# Nanobody substitutions against a bacterial phosphohydrolase

Target phosphohydrolase sequence: MKLKAGQSYRIKKDILTFKTGEVWLLANEGYQIYYGEHNFVFINAEKNSRFMVLRDSEDKDMEIYCHLDEYFDEINERHIDYVTRI

Starting nanobody sequence: EVQLLESGGGEVQPGGSLRLSCAASGFTVSSNWMSWYRQAPGKQREWVSTIASRGNTLYAESVKGRFTISRDNAKNTLYLQMSSLRAEDTAVYYCAKLEPVDGGGVFVVDSWGQGTLVTVKP

Here is the predicted structure of the unmutated complex.
Amino acid sequence: MKLKAGQSYRIKKDILTFKTGEVWLLANEGYQIYYGEHNFVFINAEKNSRFMVLRDSEDKDMEIYCHLDEYFDEINERHIDYVTRI
Amino acid sequence: EVQLLESGGGEVQPGGSLRLSCAASGFTVSSNWMSWYRQAPGKQREWVSTIASRGNTLYAESVKGRFTISRDNAKNTLYLQMSSLRAEDTAVYYCAKLEPVDGGGVFVVDSWGQGTLVTVKP
């Protein structure tokens, strides 16, 4: 599973600083081939930003990256209200 | 003590260019994740761009291809080069220092500058 920029997600299971039930808009994501890093910019309704970094060189990061569907649940369009407050 | 001082704002015509600077003290810019944010009148603060400590860069879709984030390690200064400016780019621009949490797997804003105003004439 890959996360899509512009899409909001509900946290299914605690991961890093993200807590179950929180809602975050993925504002940007990218892979930095030179450094082997997956970078994610998340923004919530309270305008807080979080920048998640998952590195190819770190086994624990790749475990998260390969199981993103266990942590992030895609929110349907009816819940866009969280995003519009950003 | 961490301090961030933005400068370089001003009035510019549509299509024009500006370079914003953020002079940092109390920490090393090149050792930290740094970001630019902006806040238009009556709107919420929004993310613009980030440079990671390793030098890789991220941009909001609305500025990609027009703005370039960079730094000068010798001057301990962060920059935002803005080109092809539009009326919707009018805002107060803020420099931000990020801090790692969760063993470096997540970065969040630690400190904010006071801002510099950019006005793009209608």
């Amino acid at each position: 599973m890959k996360l899509k920029a512009g899409q909001s997600y509900r946290i299914k299971k605690d991961i890093l600083t993200f807590k179950t039930g929180e809602v975050w808009l993925l504002a940007n994501e990218g892979y930095q081939i030179y450094y082997g890093e997956h970078n994610f910019v998340f923004i919530n309704a309270e305008k807080n930003s979080r920048f998640m970094v998952l590195r190819d060189s770190e086994d624990k990061d790749m475990e998260i990256y390969c199981h993103l569907d266990e942590y992030f649940d895609e929110i349907n369009e009816r819940h866009i209200d969280y995003v519009t407050r950003i | 003590e961490v301090q961030l001082l933005e400068s370089g704002g001003g009035e510019v015509q549509p299509g024009g260019s500006l370079r914003l600077s953020c002079a940092a003290s109390g920490f090393t810019v090149s050792s930290n994740w740094m970001s630019w944010y902006r806040q238009a009148p009556g709107k919420q603060r929004e993310w613009v761009s980030t440079i990671a400590s390793r030098g890789n860069t991220l941009y909001a879709e609305s500025v990609k291809g027009r703005f370039t984030i960079s730094r000068d390690n010798a001057k301990n200064t962060l920059y935002l080069q803005m080109s092809s400016l539009r009326a919707e780019d009018t805002a107060v621009y803020y420099c931000a220092k990020l801090e790692p949490v969760d063993g470096g797997g997540v970065f969040v804003v630690d400190s904010w500058g006071q801002g510099t105003l950019v006005t793009v004439k209608p």

The site centred on the target strand carrying Ser49, Phe51 and Val53. The nanobody's CDR3 paired with this strand through backbone hydrogen bonds and reached target Leu16 and Thr17, while CDR2 lay against target Tyr35, Glu37 and Asn39.

Numbering is sequential along each chain and follows no antibody scheme; residues are the nanobody's unless marked as the target's. All structures and outcomes were computed predictions of the interface, not measurements. Each step was compared with the baseline, the best design up to that point.

## Step 1: aspartate 102 to isoleucine, glycine 104 to serine

This pair was predicted to bind worse than the start and was dropped. Asp102 had hydrogen-bonded to the backbone of target Thr17, while Gly104 grazed target Val53 and Arg55. The variant could not be placed reliably, leaving the cause uncertain.

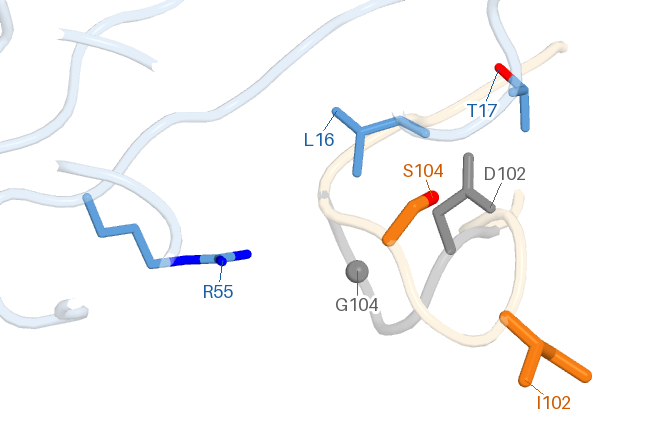
Aspartate 102 to isoleucine and glycine 104 to serine, overlaid on the earlier pose, with old side chains gray, new ones orange and target Leu16, Thr17 and Arg55 blue. Dashes in these pictures mark polar contacts in a single prediction; the description keeps to bonds found in a majority of the models.

## Step 2: glycine 105 to arginine

The substitution was predicted to stabilize the complex greatly and entered the baseline. Arg105 kept glycine's backbone hydrogen bond with target Val53, added packing against target Leu16 and Asp61, and formed a salt bridge with the latter. A long side chain probably helped by covering surface that glycine could not reach.

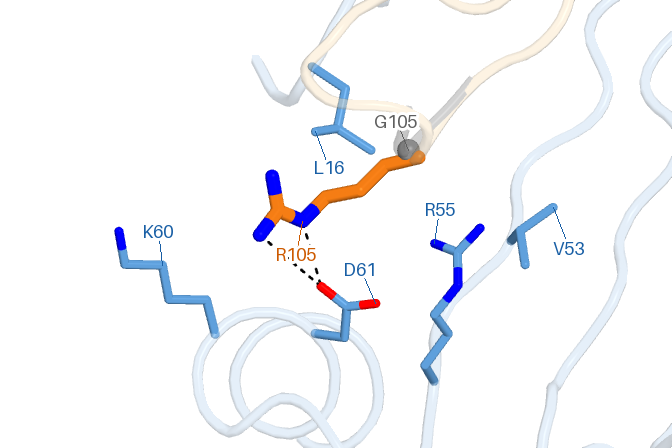
Glycine 105 to arginine, with target Leu16, Val53 and Asp61.

## Step 3: valine 106 to tryptophan, phenylalanine 107 to leucine

In silico, this CDR3 pair underperformed badly. Trp106 left target Arg50 for a hydrophobic patch including target Ile15, Phe18 and Met52, while Leu107 lost target Val53. CDR2 also lost hydrogen bonds, suggesting that the reshaped loop disturbed the fit elsewhere.

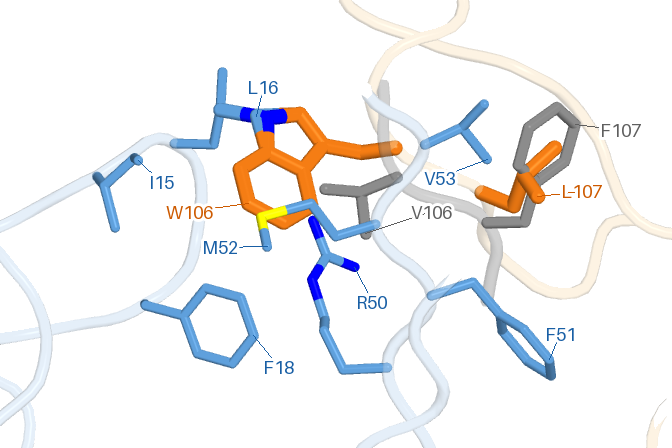
Valine 106 to tryptophan and phenylalanine 107 to leucine, with target Phe18, Met52 and Val53.

## Step 4: arginine 54 to isoleucine, phenylalanine 107 to lysine

The variant was expected to be a weaker binder. In CDR2, Ile54 gave up arginine's salt bridge with target Glu37. Lys107 still lay against target Phe51 and Val53, but brought a charge to that nonpolar surface. Either change could have been responsible.

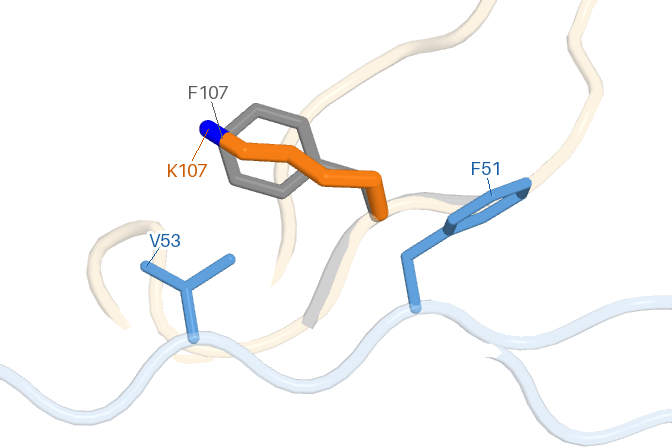
Phenylalanine 107 to lysine, with target Phe51 and Val53.

## Step 5: leucine 58 to isoleucine, leucine 98 to valine

Together, these were predicted to destabilize the complex severely. Residue 58 shifted from target Asn39 to target Asn28 and Val41, and Asn56 lost its hydrogen bond to target Asn39. Residue 98 still touched target Phe51. Both replacements branch near the backbone, which may have fitted poorly at either site.

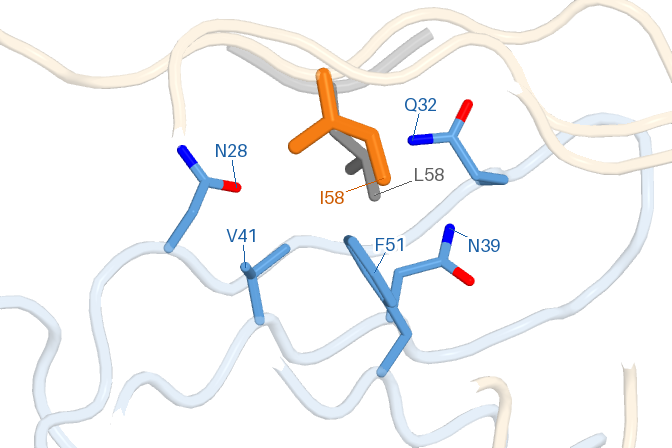
Leucine 58 to isoleucine, with target Asn28, Asn39 and Val41.

## Step 6: arginine 105 to leucine, valine 106 to phenylalanine

Much worse binding was predicted for this pair. Leucine could not reproduce the salt bridge with target Asp61, and phenylalanine added bulk where valine had met target Leu16 and Arg50. The modelled pose was too uncertain to show what mattered.

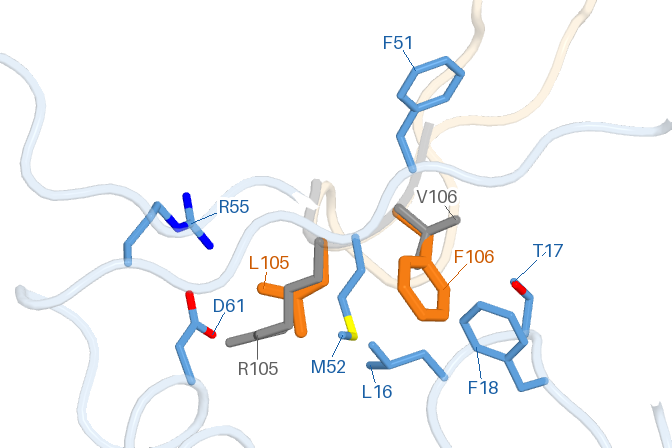
Arginine 105 to leucine and valine 106 to phenylalanine, with target Leu16, Met52 and Asp61.

## Step 7: glycine 55 to glutamine

Predicted binding was essentially unchanged, so glycine stayed. Gly55 had only brushed target Tyr35, and glutamine found no steady partner. Neighbouring residues lost contacts with target Tyr35 and Asn39 at no evident cost.

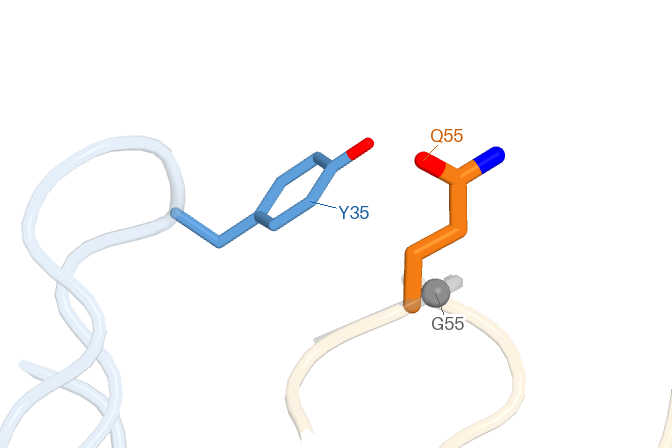
Glycine 55 to glutamine, with target Tyr35.

## Step 8: phenylalanine 107 to serine

Serine underperformed the baseline in silico. The backbone hydrogen bond with target Phe51 survived, but packing against target Phe51 and Val53 disappeared. A small polar side chain seemed a poor match for this hydrophobic face.

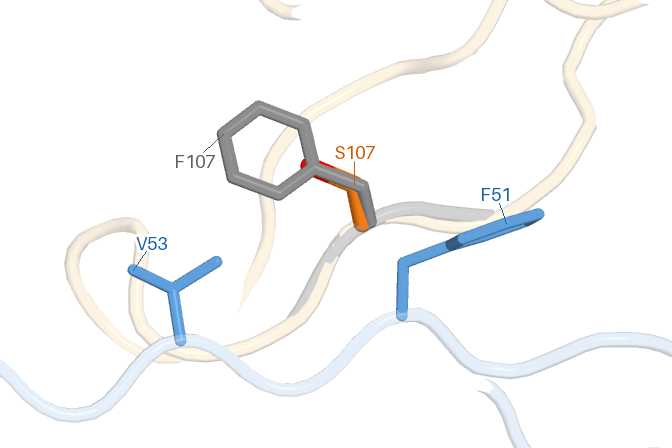
Phenylalanine 107 to serine, with target Phe51 and Val53.

## Step 9: glycine 55 to proline

Proline performed about like the baseline in silico and was not kept. It only skimmed target Gln32 and Tyr35, and its neighbours lost the same contacts as in step 7. Position 55 appeared to contribute little.

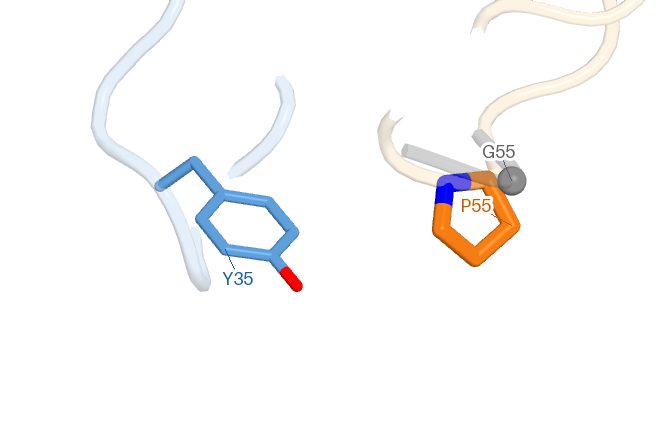
Glycine 55 to proline, with target Tyr35.

## Step 10: serine 35 to tryptophan, asparagine 56 to serine

This variant was expected to be a much weaker binder. In CDR1, Trp35 pressed against target Ser49 and Phe51, while framework Tyr37 lost its hold on target Ser49, possibly through crowding. Ser56 also lacked asparagine's hydrogen bond to target Asn39.

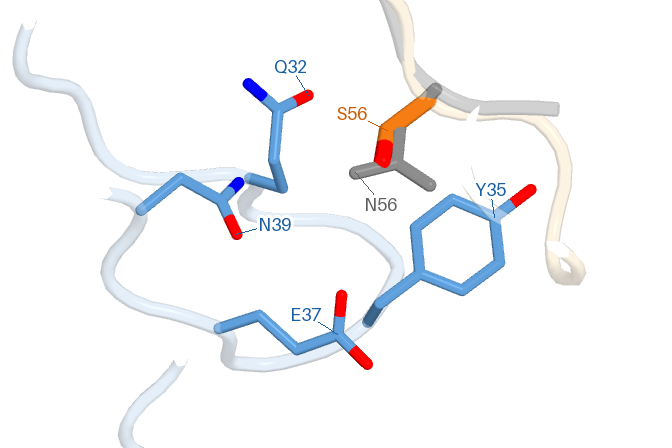
Asparagine 56 to serine, with target Gln32, Tyr35 and Asn39.

## Step 11: serine 35 to asparagine

The substitution was predicted to destabilize the complex. Asn35 leaned on target Phe51, which serine had hardly reached, but Thr50 lost its contact with that ring. As with tryptophan, a larger residue here may have displaced useful neighbours.

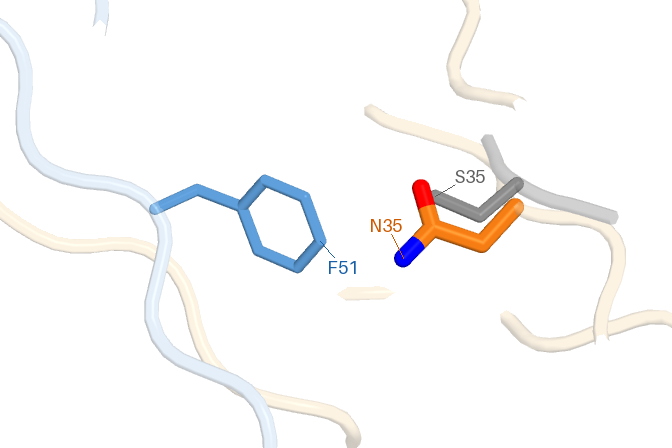
Serine 35 to asparagine, with target Phe51.

## Step 12: asparagine 56 to arginine

Arginine was predicted to bind far worse. It kept the hydrogen bond to target Asn39 and gained a salt bridge with target Glu37, so local contacts did not explain the result. Farther away, Gly104 lost its hydrogen bond to target Arg55, whose positive charge now lay near Arg105.

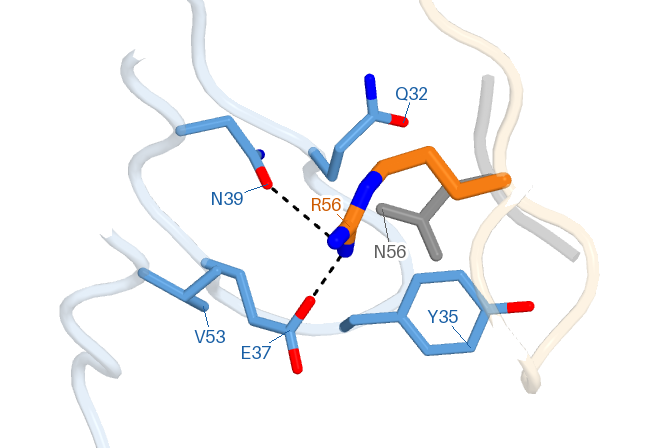
Asparagine 56 to arginine, with target Gln32, Glu37 and Asn39.

## Step 13: phenylalanine 107 to tryptophan

Computed stability hardly moved, and phenylalanine was retained. Like serine, tryptophan kept the backbone bond but lost the packing against target Phe51 and Val53. The contacts did not explain why it fared better than serine, though aromatic bulk may have mattered.

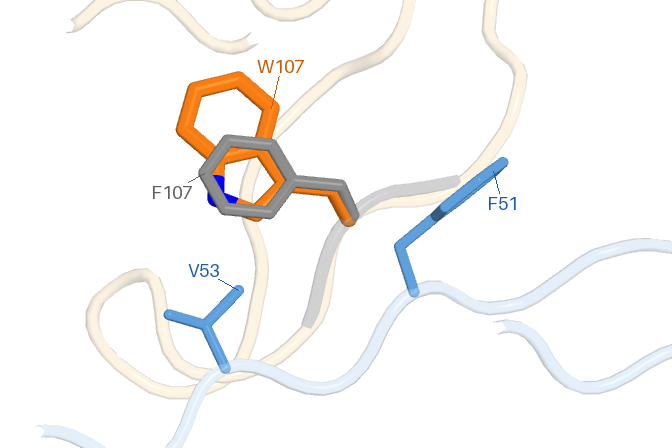
Phenylalanine 107 to tryptophan, with target Phe51 and Val53.

## Step 14: arginine 54 to threonine, valine 106 to isoleucine

This pair outperformed the baseline in silico and was carried forward with Arg105. Ile106, one carbon larger, kept target Leu16 and Arg50 and added target Thr17 and Met52. Thr54 stayed against target Tyr35 but lost the backbone bond to it and the salt bridge with target Glu37. Broader packing plausibly outweighed those losses, although neither substitution was tested alone.

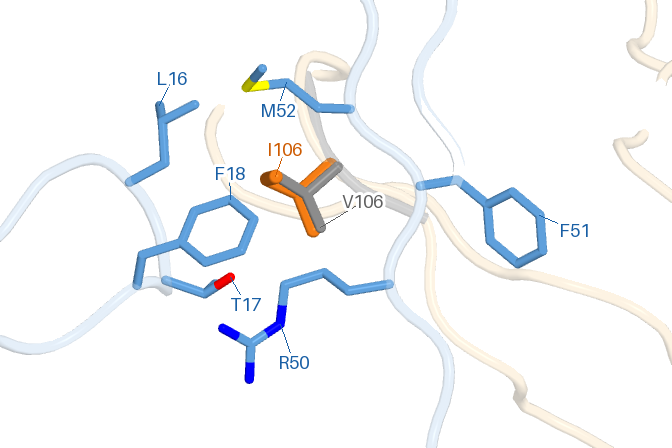
Valine 106 to isoleucine, with target Leu16, Thr17, Arg50 and Met52.

## Step 15: asparagine 56 to aspartate

Aspartate was expected to make a weaker binder than the new baseline. Contact with target Gln32 and the hydrogen bond to target Asn39 vanished. The carboxylate sat near target Glu37, which probably repelled it.

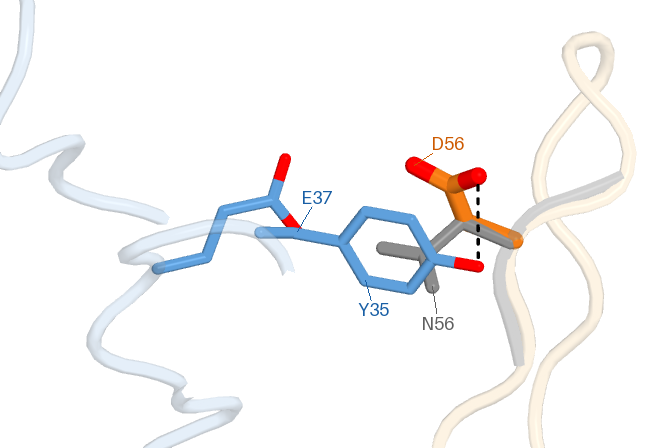
Asparagine 56 to aspartate, with the old binder overlaid on the new pose beside target Tyr35 and Glu37.

## Step 16: aspartate 102 to isoleucine, arginine 105 to leucine

The pair left predicted binding about level and was not adopted. Ile102 traded a hydrogen bond to target Thr17 for packing. Leu105 lost the salt bridge but still covered target Leu16 and Asp61, suggesting that charge at 105 was dispensable in this setting.

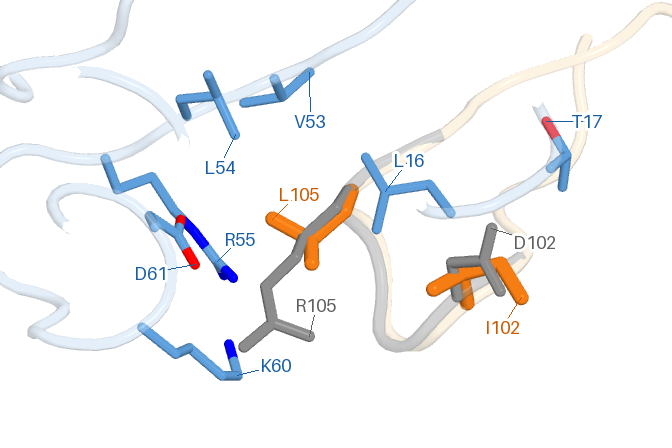
Aspartate 102 to isoleucine and arginine 105 to leucine, with target Leu16, Thr17 and Asp61.

## Step 17: asparagine 56 to glycine, valine 109 to proline

These substitutions were predicted to stabilize the complex, and both joined the baseline. Gly56 gave up the hydrogen bond to target Asn39, but Thr54 gained one to target Glu37 and Leu58 reached target Glu29. Pro109, like valine, scarcely met target Ser49. Glycine may have let CDR2 settle, or proline may have stiffened CDR3.

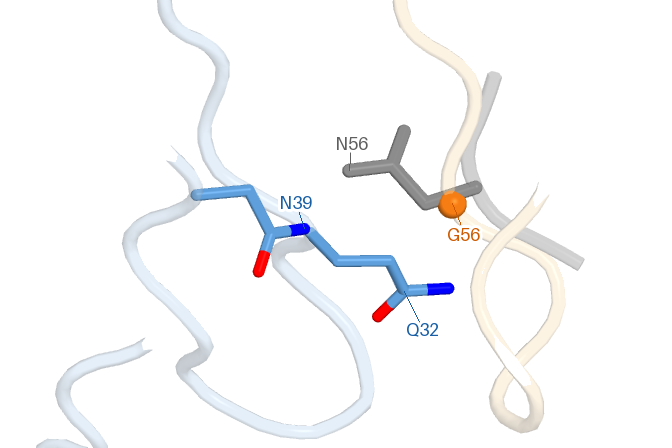
Asparagine 56 to glycine, with target Gln32 and Asn39.

## Step 18: arginine 105 to lysine, isoleucine 106 to leucine

The variant underperformed sharply in silico. Lys105 preserved arginine's contacts, while Leu106 exchanged target Arg50 for target Phe18, as Trp106 had. Tyr37, Thr54 and Leu58 each lost some packing. Shape at 106 was a plausible cause, but was not isolated.

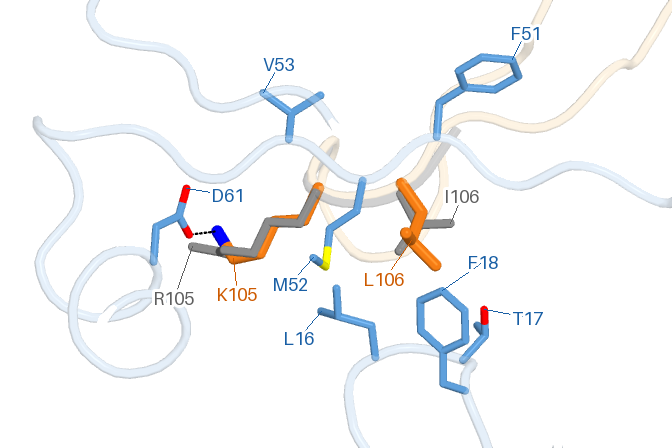
Arginine 105 to lysine and isoleucine 106 to leucine, with target Leu16, Phe18 and Asp61.

## The best design

The step 17 variant ranked highest and was predicted to bind far better than the start. It carried Thr54, Gly56, Arg105, Ile106 and Pro109.

Final sequence: EVQLLESGGGEVQPGGSLRLSCAASGFTVSSNWMSWYRQAPGKQREWVSTIASTGGTLYAESVKGRFTISRDNAKNTLYLQMSSLRAEDTAVYYCAKLEPVDGGRIFVPDSWGQGTLVTVKP

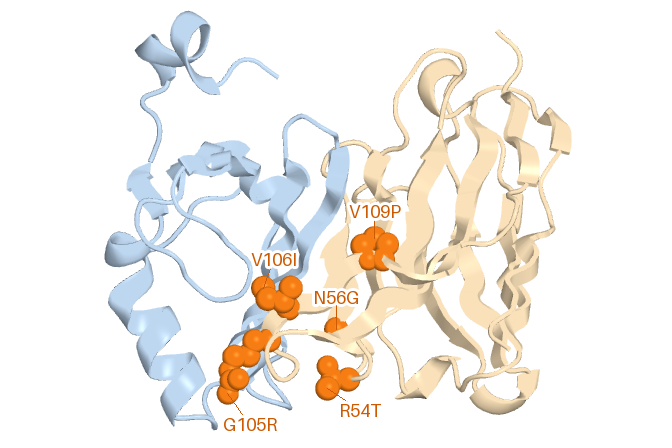
The final complex, with the target pale blue, the nanobody pale orange and the changed side chains as orange spheres.

## What this target wants from a binder

The predictions favored a CDR3 whose backbone paired with target Phe51 and Val53. The clearest gain came from a long side chain at 105, such as arginine, reaching target Leu16 and Asp61. Isoleucine or valine suited 106, and an aromatic ring suited 107. Trp33, Trp47, Thr50, Leu58 and Leu98 surrounded target Phe51, while Tyr37 held target Ser49. In CDR2, the best design had small, uncharged residues at 54 and 56, and position 55 tolerated change.

The predictions disfavored enlarging Ser35, placing either charge at 56, and shrinking 107 to serine. Leucine or aromatics at 106, and beta-branched replacements for Leu58 and Leu98, also looked risky, although each was seen only alongside another substitution.